# Fitting a nanobody to a TonB family protein

How does a binder grip a surface that mixes acidic, basic and hydrophobic side chains? This site on a TonB family protein from an Ignavibacteriales bacterium spreads all three across β-strands and an adjoining loop.

Target: MFGCCGSKEDQNVLYRGCGNSGTSVQLGEPIIVVEFISVTEDTSFYELPKIVSGIVALQSKIKYPDNARRSMIEVKVHVSVDLDSLGKIENCKLLKGIDPECDSATIDGIKKQIFVPAKRKGISIKDTFAIVILFKLQ

Starting nanobody: QVQLVESGGGLVQAGGSLRLSCAASGSDDVFVRMGWYRQAPGKQRELVAAIEDLDKLKYADSVKGRFTLSRDNAKNTVYLQMNSLKPEDTAVYYCNVKTSREYWGQGTQVTVSS

Modelled complex:
């Protein structure tokens, strides 16, 4: 359905096209959903990295961009992270560019974190894994 | 949910070549791993080749230098070029892809005759 009469300046309101019934729907609360994904095919006794301060720390460092929220943009940002055996980030790269502001917010938030390294049989190892950040409006 | 369509298997003489194809559809997620496993009769399924993290290639030792894995990101398709085929390469080849979940193809038979 083509929207032919909305106002872009009222970004917390969803417009449902042109019509006499012009129903406003308020945007839900912005939330950041975090998922860690193992990339290695060898999962024998493997433990994914963790954030030392927990997932909430990452959520607090990733802000839903105002322009994205106003434009009703909900996206998943996929990032590859290379960690050494001490949990230091050696590389952090975007796997797919979606929305520049969400992409930047995600990368910046991840780079501020301290990680517990991946483990195999309780021994810290170098690892590459993926983090998926969902920008969602509830 | 992800659907996998495998193609390219068949019968070939030793020393010949085949090209396997696996197209993944039904998901907007990034596939953090795509590749091929194989299972010969009476043997366990084993990794043949995988692309991890979009650009990190891994090969079984038995196929290095003979097999080449490549990916078409626009089509979510992974290809396995198999050259200098040996009777020992005879197996059912399974496509494998991973997002937050792992998906397997139904398998395609590759038979290499002497």
């Amino acid at each position: 359905m083509f929207g032919c009469c909305g106002s872009k300046e009222d970004q917390n309101v969803l417009y449902r096209g042109c019509g006499n019934s012009g129903t406003s729907v308020q945007l839900g609360e912005p939330i950041i959903v975090v998922e860690f994904i193992s990339v290695t095919e060898d999962t024998s006794f493997y433990e994914l990295p963790k954030i030392v301060s927990g997932i909430v720390a990452l959520q607090s460092k990733i802000k839903y961009p105002d322009n994205a929220r106003r434009s009703m943009i909900e996206v998943k940002v996929h990032v590859s992270v290379d960690l050494d055996s001490l949990g230091k980030i050696e590389n952090c790269k975007l796997l797919k560019g979606i929305d520049p502001e969400c992409d930047s917010a995600t990368i910046d938030g991840i780079k501020k974190q301290i990680f517990v390294p991946a483990k195999r049989k309780g021994i810290s190892i170098k690892d590459t894994f993926a983090i998926v950040i969902l920008f969602k409006l509830q | 949910q992800v659907q996998l369509v495998e193609s390219g298997g068949g019968l070939v003489q030793a020393g010949g070549s085949l090209r396997l194809s696996c197209a993944a559809s039904g998901s907007d997620d990034v596939f953090v791993r795509m590749g091929w496993y194989r299972q010969a009769p009476g043997k366990q399924r084993e990794l043949v080749a995988a692309i991890e993290d979009l650009d990190k290639l891994k090969y079984a030792d038995s196929v290095k230098g003979r097999f080449t894995l490549s990916r078409d990101n626009a089509k979510n398709t992974v290809y396995l070029q198999m050259n200098s085929l040996k009777p020992e390469d005879t197996a059912v080849y399974y496509c494998n892809v991973k997002t937050s979940r792992e998906y397997w193809g139904q398998g395609t038979q590759v038979t290499v005759s002497s």

All structures and binding effects described here are computed, not measured. Numbering is sequential along each chain, rather than by an antibody scheme. Each trial modifies the working design, the best so far, and is compared with it.

## Trial 1

Q: What does K98Y do in the binder's CDR3?

A: The variant is predicted to bind far more weakly and is dropped. Lys98 hydrogen-bonds to the backbone and side chain of target Ser38. Tyrosine leaves no reliably modelled complex, perhaps because its ring cannot replace a flexible amine donor.

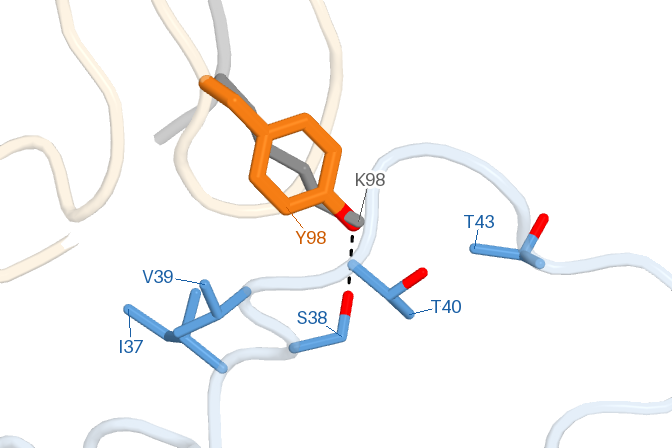
K98Y near target Ser38 and Val39, with the old side chain gray, the new orange and target residues blue. These views use one predicted model apiece and draw its polar contacts as dashes; the text goes by what most predictions agree on, which may be fewer bonds.

## Trial 2

Q: How does V30L in CDR1 fare?

A: It is predicted to be severely damaging, so valine stays. Val30 rests against target His78, Leu95 and Lys96, and its backbone hydrogen-bonds to His78. The variant's placement is uncertain, but the longer leucine may crowd this patch.

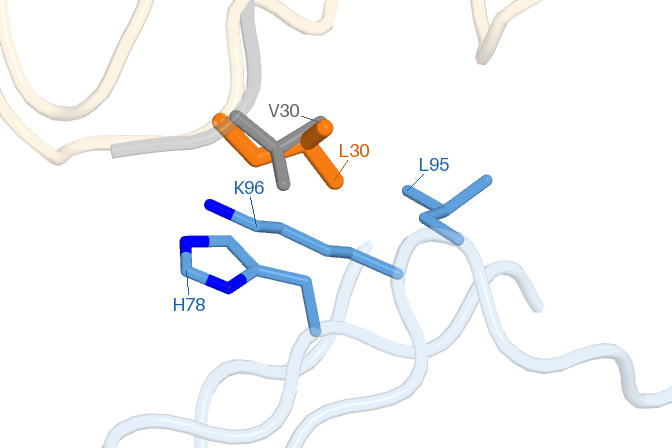
V30L overlaid on the earlier pose, with target His78, Leu95 and Lys96.

## Trial 3

Q: What follows from pairing D28I in CDR1 with S100W in CDR3?

A: The pair is far inferior by the score and is discarded. Binder Asp28 grazes target Lys96, while binder Ser100 lies against target Ile37. No dependable structure emerges with the larger, hydrophobic replacements, and neither can be blamed alone.

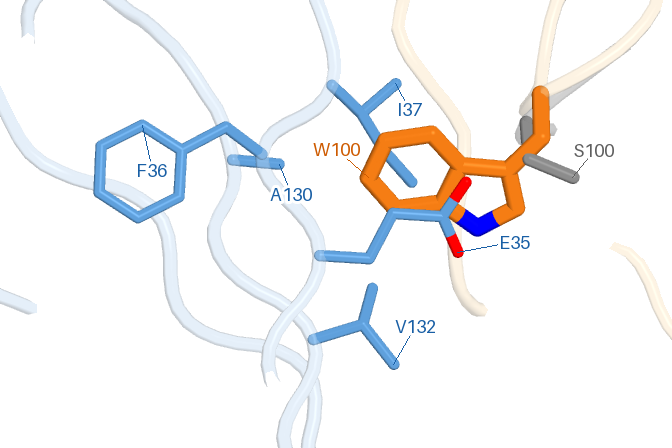
S100W overlaid on the earlier pose, near target Glu35, Ile37 and Ala130.

## Trial 4

Q: What is the effect of L54Q in CDR2?

A: The variant is predicted to bind more tightly and becomes the working design. Glutamine, like leucine, contacts target Leu95, and binder Lys58 gains a salt bridge to target Glu41. An amide may suit these partly polar surroundings, though the unchanged local contact does not explain the gain.

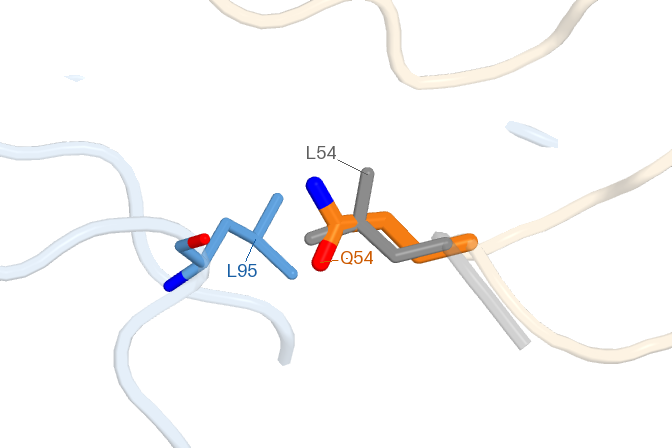
L54Q beside target Leu95.

## Trial 5

Q: What happens when D53G removes a CDR2 side chain?

A: The substitution is predicted to be tolerated but brings no gain, so Asp53 stays. Aspartate hydrogen-bonds to target Ser80, pairs with Lys93 and touches Thr128, whereas glycine only skims the surface. Relief from repulsion by target Asp82 may offset those losses.

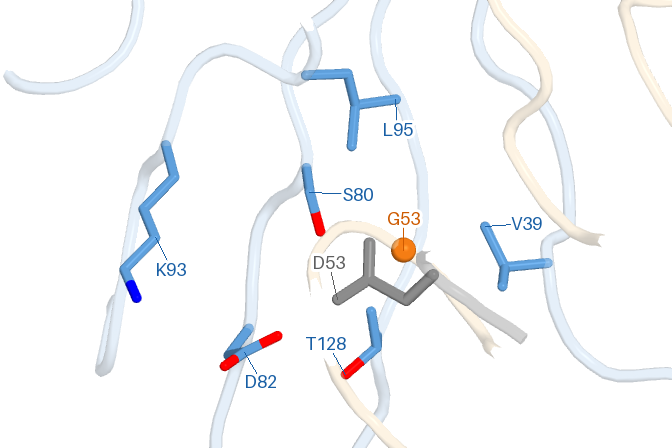
D53G among target Ser80, Asp82, Lys93 and Thr128.

## Trial 6

Q: How does the charge reversal E52K in CDR2 turn out?

A: It is predicted to be advantageous and is carried forward. Both residues contact target Val39, but lysine replaces a hydrogen bond to the backbone of target Glu41 with a salt bridge to its carboxylate. Complementary charge plausibly outweighs the losses elsewhere, including the bonds from binder Tyr37 to Glu41 and from binder Asp53 to target Lys93.

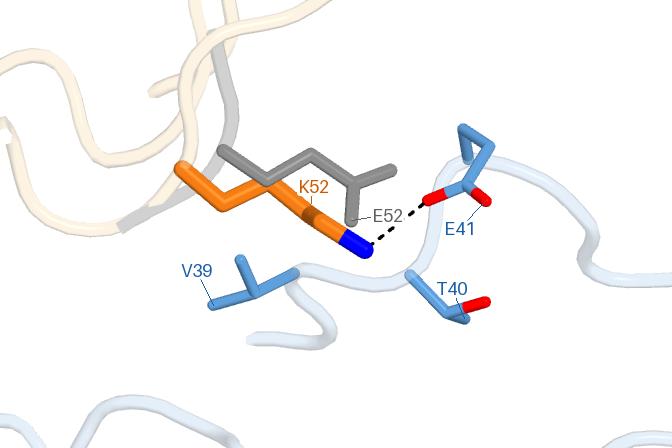
E52K beside target Val39, Thr40 and Glu41.

## Trial 7

Q: What does K52P do at the same position?

A: Proline is inferior by the score, and Lys52 remains. Contact with target Val39 survives, but the salt bridge to Glu41 disappears, as does the hydrogen bond from binder Lys56 to target Thr128. Lysine outranks both glutamate and proline, suggesting that its positive charge matters.

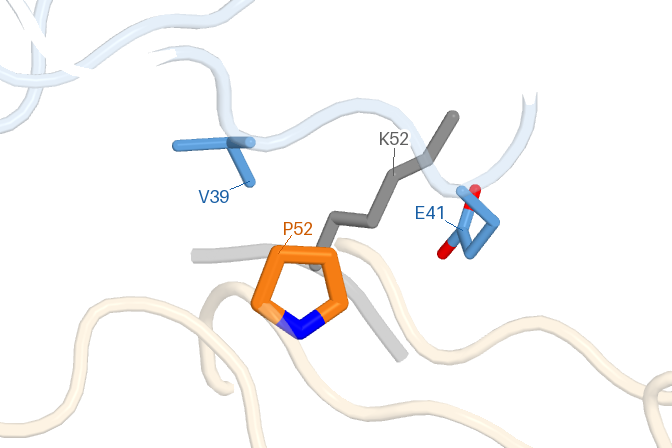
K52P beside target Val39 and Glu41.

## Trial 8

Q: How does K56R in CDR2 compare?

A: Predicted binding is about the same, so Lys56 is retained. Arginine preserves the salt bridge to target Asp82 and the hydrogen bond to Thr128, although it nears the target's positive Lys93. Either long, basic side chain appears to serve.

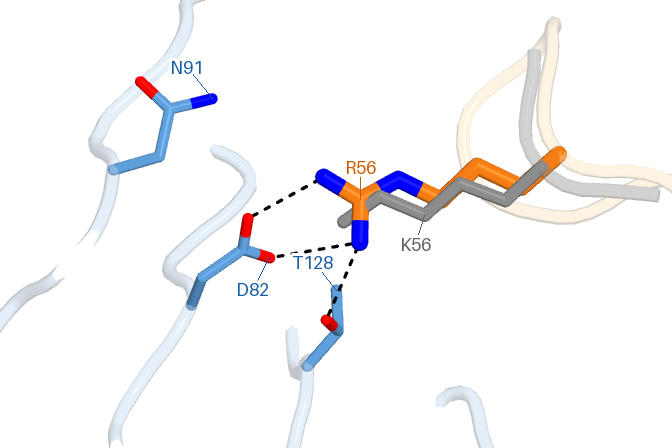
K56R with target Asp82, Asn91 and Thr128.

## Trial 9

Q: What comes of R33M in CDR1?

A: This variant is predicted to bind much more weakly and is set aside. Arg33 hydrogen-bonds to the backbone of target Val39 and Thr40 while lying against Glu41. Methionine touches Val39 and Glu41 but cannot donate those bonds, a likely cause of the decline. Binder Val30 also loses its backbone bond to target His78.

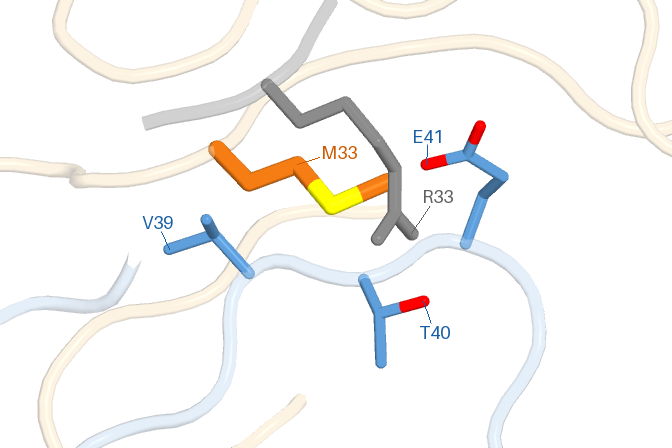
R33M against target Val39, Thr40 and Glu41.

## Trial 10

Q: What do D29I and R33K do together in CDR1?

A: They are predicted to be highly damaging, and neither is kept. Isoleucine cannot form Asp29's salt bridge to target Lys76, and lysine may not reproduce Arg33's bonds to the backbone of target Val39 and Thr40. The complex cannot be modelled confidently, and either substitution could be responsible.

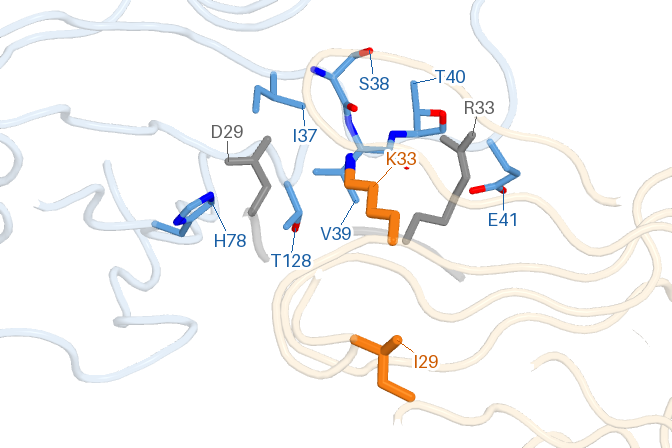
R33K and D29I overlaid on the earlier pose, with target Val39, Thr40, Glu41 and His78.

## Trial 11

Q: What results from F31P in CDR1 combined with D53E in CDR2?

A: The pair is superior by the score and enters the working design. Neither residue at binder position 31 makes lasting target contact. The longer Glu53 keeps aspartate's contacts with target Ser80 and Leu95, reaches Val39, hydrogen-bonds to His78 and no longer sits close to Asp82.

Elsewhere, binder Gln54 gains a hydrogen bond to target Ser80, and binder Asp28 a backbone bond to target Lys96. Binder Val30 loses its bond to target His78, and binder Asp55 its bridge to target Lys93. Glutamate's reach or proline's stiffening of CDR1 could help, but their effects are not separated.

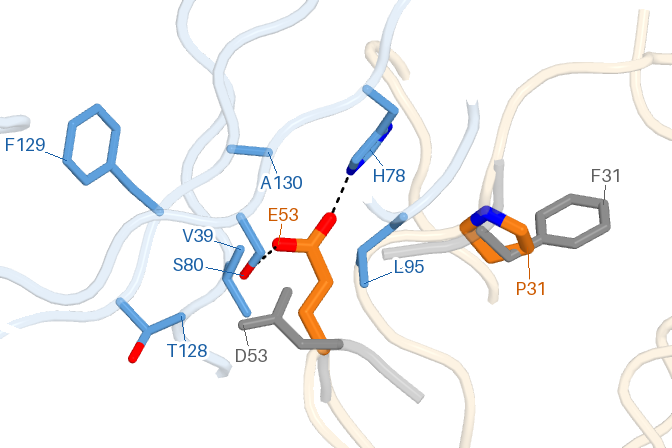
D53E and F31P, with target Val39, His78, Ser80 and Leu95.

## Trial 12

Q: How do K56Y in CDR2 and S100D in CDR3 fare?

A: Together they are predicted to weaken binding greatly, and both are dropped. Tyrosine hydrogen-bonds to target Asp82 and touches Thr128, but forfeits lysine's salt bridge to the former and hydrogen bond to the latter. Ser100 only brushes target Glu35 and Ile37, while aspartate puts a like charge beside Glu35. Either electrostatic change may contribute.

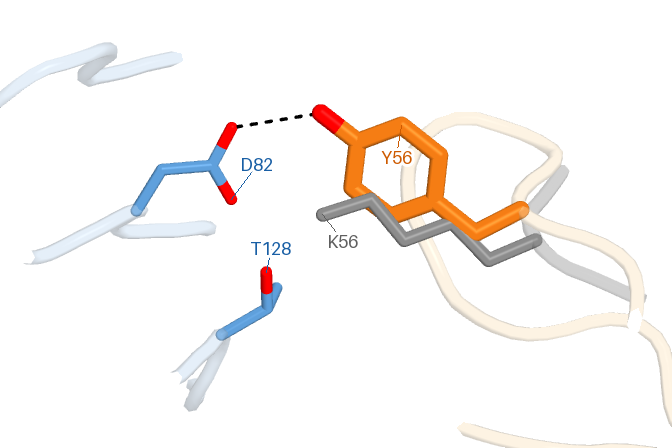
K56Y beside target Asp82 and Thr128.

## Trial 13

Q: What does Q54T do in CDR2?

A: Threonine is far inferior by the score, so glutamine stays. In the working design, Gln54 now hydrogen-bonds to target Ser80, Asp82 and Asn91 and leans on Lys93. Threonine scarcely reaches Ser80. Since leucine also ranks below glutamine in trial 4, this position seems to need both length and polarity.

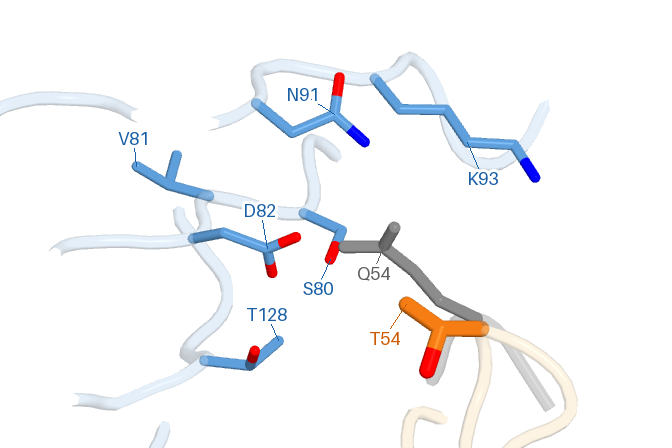
Q54T among target Ser80, Asp82, Asn91 and Lys93.

## Trial 14

Q: What is the effect of E53L in CDR2?

A: Leucine is predicted to be tolerated, with little change, and Glu53 remains. It gives up hydrogen bonds to target His78 and Ser80, but still contacts Val39, Ser80 and Leu95 and adds Thr128 and Ala130. That packing, along with binder Val30's restored bond to His78, may compensate.

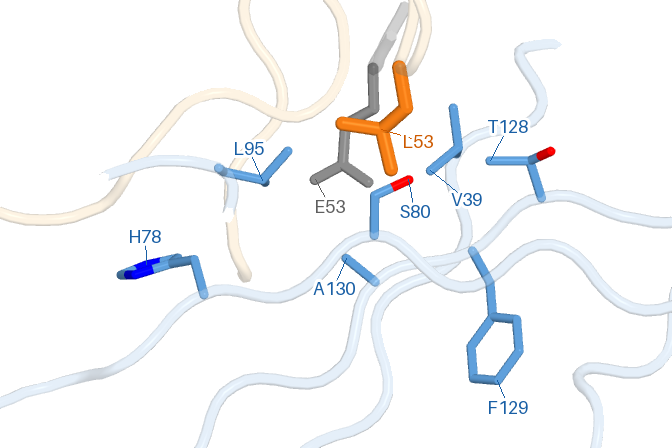
E53L among target Val39, His78, Ser80, Leu95, Thr128 and Ala130.

## Trial 15

Q: How does K98T in CDR3 turn out?

A: The variant is predicted to bind far more weakly and is not adopted. No trustworthy pose is found, and threonine is probably too short to make lysine's hydrogen bonds to target Ser38. With tyrosine also faring poorly, a long, flexible, charged donor appears important.

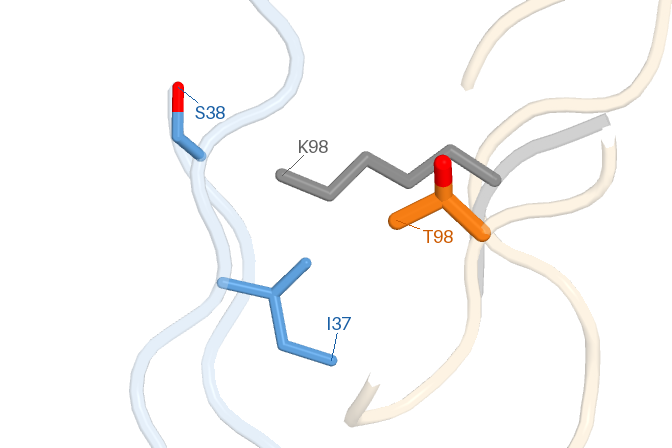
K98T near target Ile37 and Ser38.

## The resulting design

The overall best design comes from trial 11 and carries F31P, E52K, D53E and L54Q. It is predicted to bind far more tightly than the start, with a confidently modelled interface.

Final nanobody: QVQLVESGGGLVQAGGSLRLSCAASGSDDVPVRMGWYRQAPGKQRELVAAIKEQDKLKYADSVKGRFTLSRDNAKNTVYLQMNSLKPEDTAVYYCNVKTSREYWGQGTQVTVSS

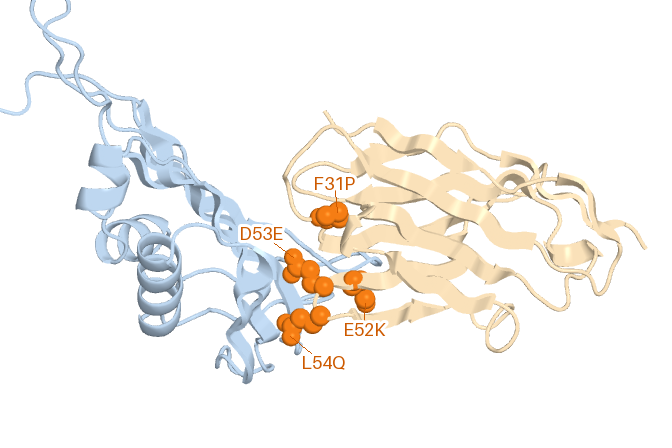
The final complex, with the target pale blue, the binder pale orange and side chains that differ from the start as orange spheres.

## What this target wants

Along the target's Ser38–Glu41 loop, the predictions favor long, basic binder residues: Arg33 and Lys98 donate hydrogen bonds, and Lys52 pairs with Glu41. Around target Ser80 and Asp82, they favor glutamine at binder position 54 and lysine or arginine at 56. Binder position 30 prefers valine to leucine, whereas 53 accepts glutamate or leucine. Binder Asp29 complements target Lys76, though its contribution, like that of binder Pro31, is not tested alone.

The predictions argue against removing the binder's basic groups along the target loop, shortening Gln54 or enlarging Val30. Less certainly, because the evidence comes from paired substitutions, they discourage bulky or acidic residues at binder position 100.